# Fitting a minibinder to a Roadblock/LAMTOR2 domain

A surface that mixes charged and aromatic side chains poses a double problem: a binder has to cover the rings while finding partners for the charges it buries. The site on this Roadblock/LAMTOR2 domain-containing protein from Nitrososphaerota was such a surface, formed mostly by helices and loops.

Target sequence: MSSDPSDRWREAADSYSKACKGIMAMSQSIRYVGVLNRYGRTVAGFIRPGTRPMLNREQAKNEFFVLSTILRLSADTEGAIGKLEHILVRHEKIKMALIPMGNVACMITIDGEEPQYMQIVRDVKAHLNKISF

Starting minibinder, 94 residues: MSYDLPVNPKKGEATLTVGKVRITAVVIKRESDEEIPLGPYDKVFDLFLDEVEKKNPVRTLSDLEKTLEKLIGEKVKIEFDGTEYEVTVEKAKQ

Co-folded model of the target and the binder:
Amino acid sequence: MSSDPSDRWREAADSYSKACKGIMAMSQSIRYVGVLNRYGRTVAGFIRPGTRPMLNREQAKNEFFVLSTILRLSADTEGAIGKLEHILVRHEKIKMALIPMGNVACMITIDGEEPQYMQIVRDVKAHLNKISF
Amino acid sequence: MSYDLPVNPKKGEATLTVGKVRITAVVIKRESDEEIPLGPYDKVFDLFLDEVEKKNPVRTLSDLEKTLEKLIGEKVKIEFDGTEYEVTVEKAKQ
């Protein structure tokens, strides 16, 4: 691993992209997978080919910002109730999960009619725990 | 896109747009002539936003836009990994 900042960033971004591809392959019901920084900006991400976004770009960015804010604020209570493990948001047509992974977080969206969405979230968490970032 | 970072490595700058507000990070002192990639700029913007949130808790991008509108004209120096950046807040041209 290189100590040069440019190389470190590139290597991290490649690693995030590889993880996202692996996650996308876990279920055909996963619509989107991405890695978000502290403020919800996407550092890596993939939309399943053929999937039409339900939110326009600005709406999606706002949702990512809001969920990232919840994660940032959770640090205030970490000492009392432990680390936040994931955030799950259930809408009729889509399920969203934000899963912390160090300084970043994995965002997935899952088709709203997928009955096993909780198992998908658990499988993704297990996968991320095996990966060294 | 208004929240994604366009980077101009040859000019040594990156811009983050939040609605009608533009935040620009420009390199003002560096140890090397090498082009600075996206990652350091992304960190610089996160550091700037951390300072903004210390003073004005923000929950949505709309809240962030409103807060940044109050900071139009501000300039802040941020150091990251041996490079000094100047971050300015301006009204976006649209």
């Amino acid at each position: 691993m290189s100590s040069d900042p440019s190389d470190r960033w590139r290597e991290a971004a490649d690693s995030y992209s590889k993880a996202c591809k692996g996650i996308m392959a876990m279920s055909q019901s996963i619509r989107y997978v991405g890695v978000l920084n502290r403020y919800g900006r996407t550092v890596a991400g993939f939309i399943r080919p053929g999937t039409r976004p339900m939110l326009n770009r600005e709406q999606a960015k706002n949702e990512f910002f809001v969920l990232s804010t919840i994660l940032r604020l959770s640090a205030d209570t970490e000492g009392a109730i432990g680390k936040l493990e994931h955030i799950l948001v259930r809408h009729e047509k889509i399920k969203m999960a934000l899963i912390p992974m160090g300084n970043v977080a994995c965002m997935i969206t899952i088709d709203g009619e997928e009955p096993q969405y909780m198992q998908i979230v658990r499988d993704v968490k297990a996968h991320l725990n095996k990966i060294s970032f | 896109m208004s929240y994604d970072l366009p980077v101009n490595p040859k000019k040594g700058e990156a811009t983050l747009t939040v609605g009608k507000v533009r935040i620009t990070a420009v390199v003002i002192k560096r140890e090397s002539d090498e082009e600075i990639p996206l990652g350091p700029y992304d960190k610089v913007f996160d550091l700037f936003l951390d300072e903004v949130e210390k003073k004005n808790p923000v929950r949505t991008l709309s809240d962030l836009e409103k807060t940044l509108e109050k900071l139009i004209g501000e300039k802040v120096k941020i150091e990251f990994d041996g490079t000094e950046y100047e971050v300015t807040v301006e009204k976006a041209k649209q």

All structures and binding effects here were computed, not measured. Each round mutated the incumbent, the best design up to that point, and was judged against it.

## Round 1

With Asp50→Trp, the binder's predicted affinity fell. In binder helix 1, Asp50 had formed a salt bridge with target Arg38 and hydrogen-bonded to target Tyr39. The variant could not be placed reliably, plausibly because a bulky, neutral indole could not replace the carboxylate. The starting design stayed.

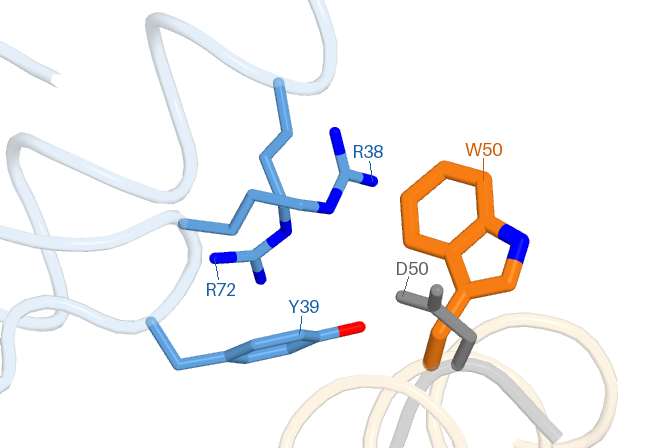
Asp50→Trp laid onto the earlier pose, with the old side chain gray, the new one orange, and target Arg38, Tyr39 and Arg72 blue. Each close-up shows one of several predicted models, with close polar atoms joined by dashes; the text goes by what most predictions agree on, which may be fewer bonds.

## Round 2

Under Lys43→Tyr/Asn56→His, computed affinity went down. Neither binder residue, in helix 1 and a loop respectively, had made steady contact, and the variant's position was uncertain. The contacts did not explain the loss, and the pair was dropped.

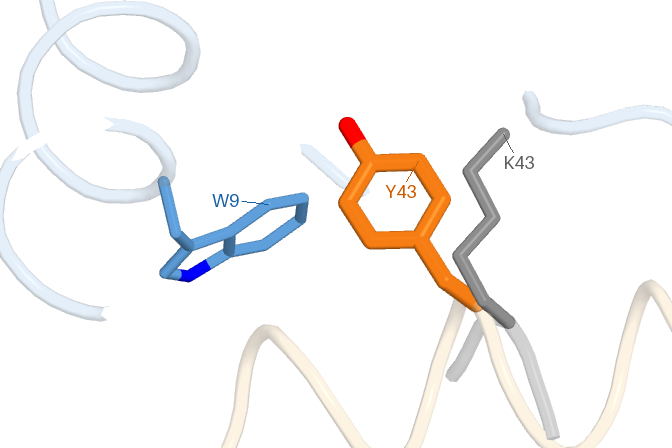
Lys43→Tyr beside target Trp9.

## Round 3

Introducing Tyr3→Leu/Phe48→Tyr left predicted binding about the same, so the incumbent stayed. In binder strand 1, Tyr3 had hydrogen-bonded to target Tyr39's backbone and lain against Tyr39 and Arg41. Leucine instead met target Arg41, Lys61 and Phe64. Binder Met1 reached target Ala60, binder Asp81 left target Pro5, and position 48 still made no steady contact. The gains may have offset the losses.

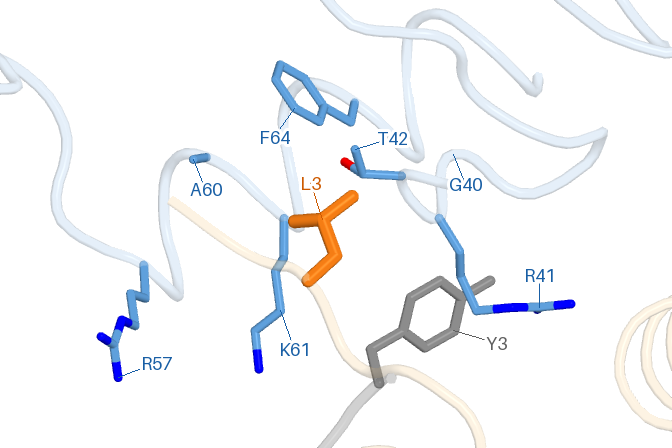
Tyr3→Leu, with the old binder laid onto the new pose, near target Arg41, Ala60, Lys61 and Phe64.

## Round 4

The Glu53→Lys variant's modelled grip was looser than before. Glu53, in binder helix 1, had formed a salt bridge with target Arg72. Reversing the charge probably brought repulsion from that arginine, though no dependable pose emerged to show it. The mutation was discarded.

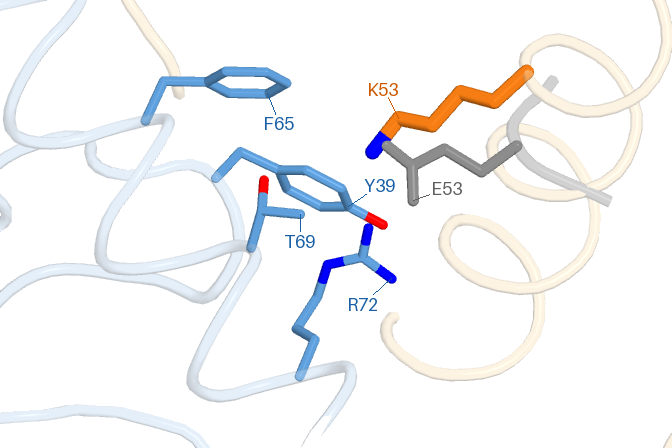
Glu53→Lys among target Tyr39, Phe65, Thr69 and Arg72.

## Round 5

Under Pro40→Val, predicted binding was far better, making a new incumbent. Proline, in binder helix 1, had made no steady contact, and valine only grazed target Pro5. Binder Leu5 gained contact with target Val43, while binder Asp42 and Asp46 lost hydrogen bonds to target Arg41 and Asn37, respectively. These shifts hardly explained so large a gain; removing proline's backbone constraint may have helped the helix settle.

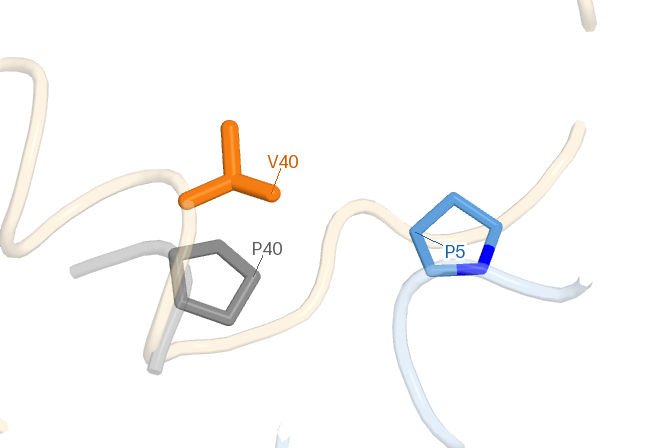
Pro40→Val beside target Pro5.

## Round 6

With Pro6→Ser/Glu53→Val, predicted affinity rose, and both mutations were kept. Binder position 6, in strand 1, made no steady contact either way. Val53 gave up the salt bridge to target Arg72 but still rested on target Tyr39, a reasonable neighbour for a nonpolar side chain. Binder Tyr3 gained contact with target Lys61 and binder Asp42 regained its backbone hydrogen bond to target Arg41, while binder Leu5 left target Val43. The Arg72 bridge therefore seemed dispensable, although neither mutation could be credited alone.

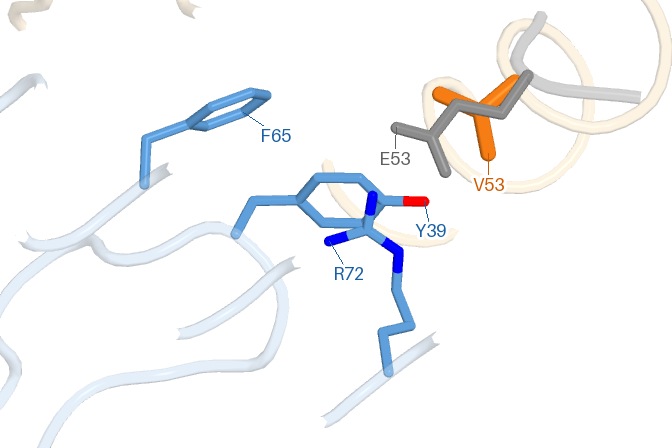
Glu53→Val near target Tyr39, Phe65 and Arg72.

## Round 7

Under Thr60→Val, computed affinity went down sharply. This binder loop threonine had only brushed target Asn62, Phe65 and Val66, yet the variant had no trustworthy placement. Valine has nearly the same shape but lacks the hydroxyl, which may have organized the loop leading into helix 2. Threonine stayed.

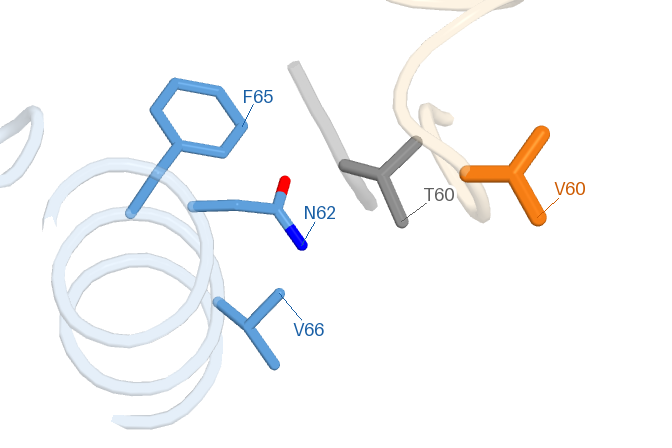
Thr60→Val laid onto the earlier pose, by target Asn62, Phe65 and Val66.

## Round 8

Introducing Tyr3→Ile/Asp50→Glu greatly lowered predicted binding, and the pair was rejected. Binder Tyr3 had engaged target Tyr39, Arg41, Lys61 and Phe65, while binder Asp50 had held target Arg38 and Tyr39. No reliable pose remained. Losing the ring, lengthening the acid, or both could have been responsible.

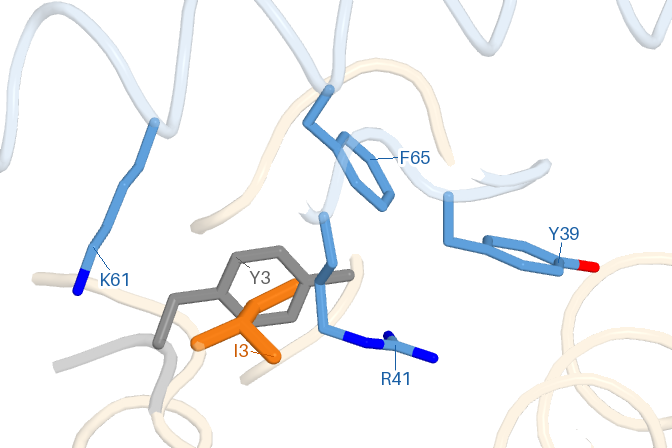
Tyr3→Ile laid onto the earlier pose, among target Tyr39, Arg41, Lys61 and Phe65.

## Round 9

The Tyr3→Phe variant's predicted grip was looser than before. The ring still touched target Arg41 and Phe65 and lay against Tyr39, but the hydrogen bonds to target Tyr39, Arg41 and Lys61 disappeared. Binder Leu16 also lost contact with Arg41. Because only a hydroxyl was removed, that group probably helped position the ring. Tyrosine was retained.

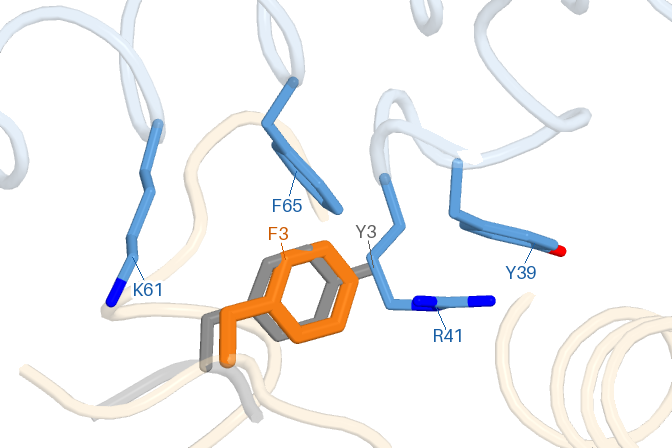
Tyr3→Phe among target Tyr39, Arg41, Lys61 and Phe65.

## Round 10

Under Asp50→Leu, modelled binding was far worse, and the incumbent stood. Leucine branches like aspartate, but its side chain can neither pair with target Arg38 nor hydrogen-bond to target Tyr39. The variant's placement was unresolved. Together with round 1, this suggested that the position needed aspartate's polar chemistry.

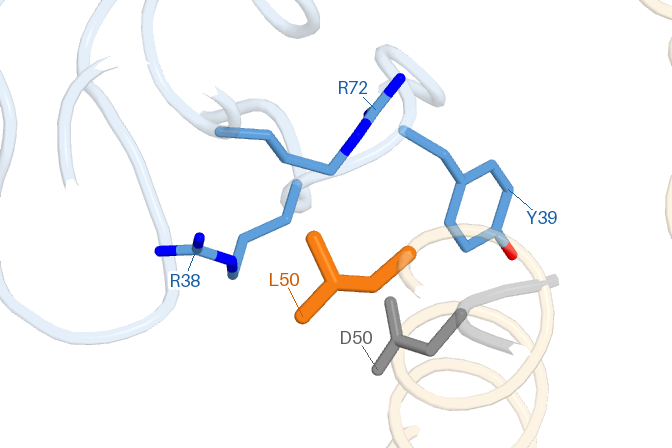
Asp50→Leu near target Arg38, Tyr39 and Arg72.

## Round 11

With Val40→Glu/Lys43→Tyr, predicted affinity rose, and the variant became the incumbent. Both positions in binder helix 1 lay against target Trp9 before and after. Tyrosine may have offered the indole a broader face, and glutamate may have suited nearby target Arg8, though no salt bridge appeared. Neither mutation was tested alone, and Tyr43 had also been part of round 2's losing pair, so credit remained uncertain.

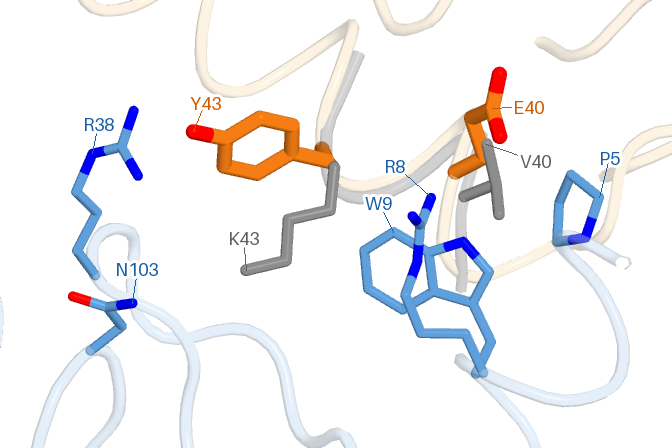
Val40→Glu/Lys43→Tyr near target Pro5, Arg8, Trp9 and Arg38.

## Round 12

Under Tyr3→Met/Asp81→Trp, computed affinity went down steeply. Methionine touched target Tyr39, Arg41 and Phe65 without tyrosine's hydrogen bonds. In a binder loop, Trp81 exchanged a salt bridge with target Arg8 for packing against target Pro5 and Arg8. Either loss of polar pairing could have mattered, and neither mutation was kept.

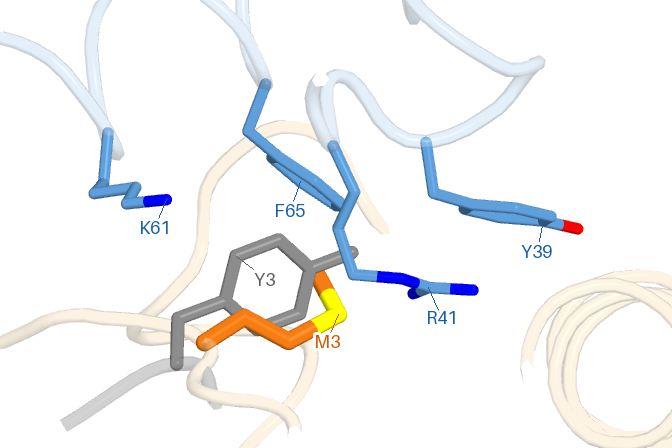
Tyr3→Met among target Tyr39, Arg41, Lys61 and Phe65.

## Round 13

Introducing Leu47→Phe lowered predicted binding. Leucine, in binder helix 1, had lightly touched target Arg38, whereas phenylalanine found no steady partner. Binder Asp50 gained packing against target Tyr39, but binder Asp42 lost its backbone hydrogen bond to target Arg41. The larger ring may have nudged the helix, and leucine stayed.

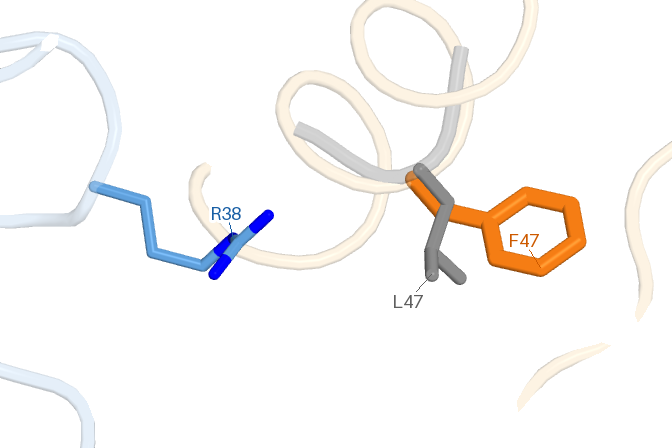
Leu47→Phe beside target Arg38.

## Round 14

The Thr83→Val variant's modelled grip was neither appreciably tighter nor looser. This position in binder strand 5 made no steady target contact with either side chain, which probably accounted for its tolerance. The incumbent kept threonine.

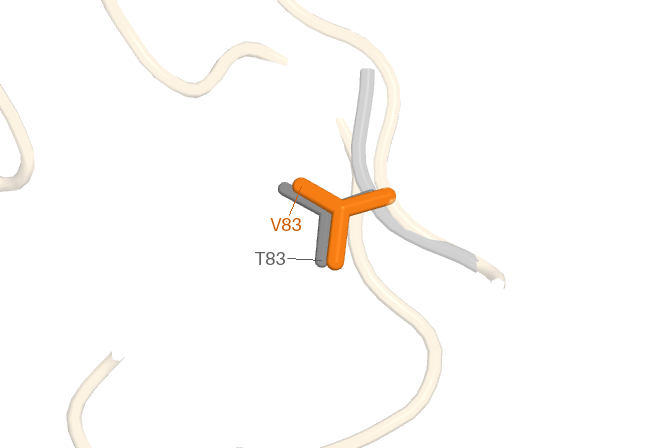
Thr83→Val, with no target residue close enough to draw.

## Round 15

Under Asp46→His/Thr60→Val, predicted binding was far worse. Asp46, in binder helix 1, had hydrogen-bonded to target Asn37, leaned on Tyr39 and formed a salt bridge with Arg41. The variant could not be positioned with confidence and was dropped. Histidine lacks the negative charge, but Thr60→Val had already caused a large loss alone, so histidine's own cost was unknown.

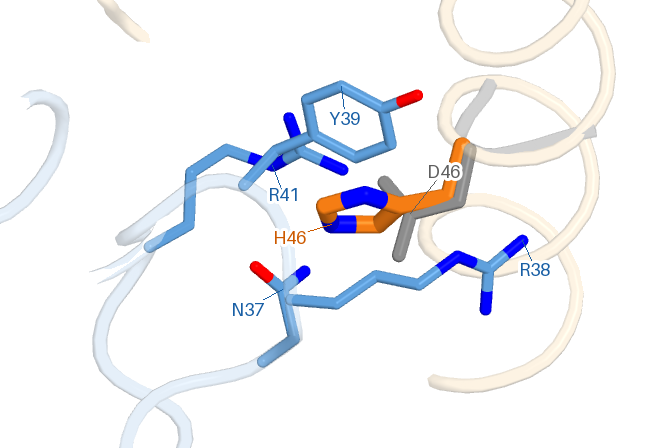
Asp46→His laid onto the earlier pose, by target Asn37, Arg38, Tyr39 and Arg41.

## Round 16

With Tyr3→Leu, predicted affinity fell sharply, and tyrosine stayed. Leucine touched only target Tyr39 and made none of tyrosine's hydrogen bonds. Target Arg41 gained binder Leu5 as a neighbour but lost binder Leu16, the Asp42 backbone hydrogen bond and the Asp46 salt bridge. Leucine had been tolerated in round 3, perhaps because of that variant's different pose, its accompanying Phe48→Tyr, or tyrosine's then smaller role.

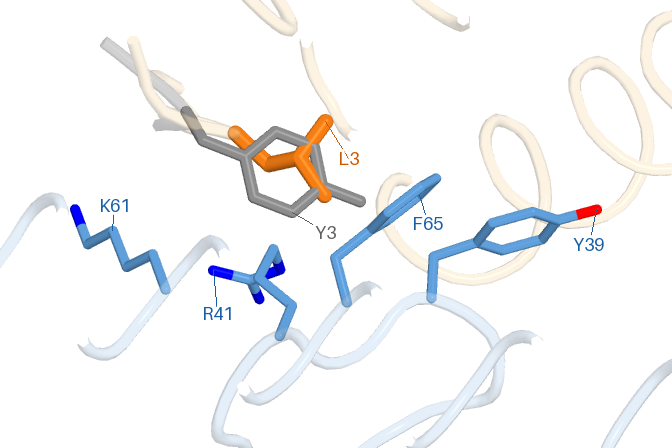
Tyr3→Leu among target Tyr39, Arg41, Lys61 and Phe65.

## Round 17

Under Leu61→Lys, computed affinity went down greatly. In binder helix 2, leucine had nestled against target Lys61, Asn62 and Phe65. The new lysine still met Asn62 and Phe65 and gained a salt bridge with target Glu58, but both it and binder Tyr3 lacked packing against target Lys61. The bridge apparently could not repay placing a charge beside an aromatic ring and another lysine. Leucine was retained.

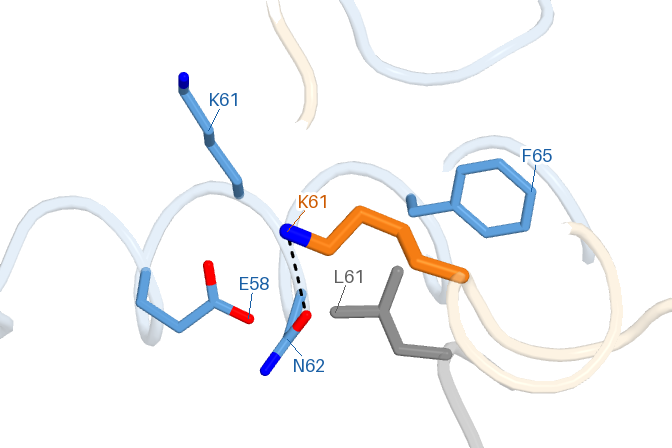
Binder Leu61→Lys near target Glu58, Lys61, Asn62 and Phe65.

## What this target wants

The best design came from round 11 and was predicted to bind far better than the start, with a confidently modelled interface. It carried Pro6→Ser/Pro40→Glu/Lys43→Tyr/Glu53→Val.

Final sequence: MSYDLSVNPKKGEATLTVGKVRITAVVIKRESDEEIPLGEYDYVFDLFLDEVVKKNPVRTLSDLEKTLEKLIGEKVKIEFDGTEYEVTVEKAKQ

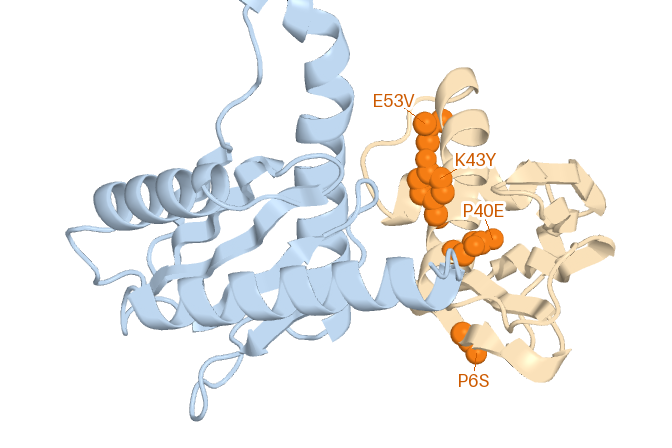
The final complex, with the target pale blue, the binder pale orange and side chains that differ from the start as orange spheres.

The predictions favored tyrosine at binder position 3, offering both ring and hydroxyl, and aspartate at 50, facing target Arg38 and Tyr39. Binder Asp42 and Asp46 complemented target Asn37 and Arg41, though neither was tested alone. Nonpolar Leu61, alongside binder Val58 and Leu64, covered target Phe65. Replacing proline at binder position 40 was favored, as were, in paired changes, Glu40 and Tyr43 against target Trp9 and Val53 against target Tyr39.

The predictions argued against lysine at binder positions 53 and 61, hydrophobic replacements at 50, phenylalanine at 47 and valine at 60. At those last two positions, even residues that scarcely met the target proved costly to change in the models.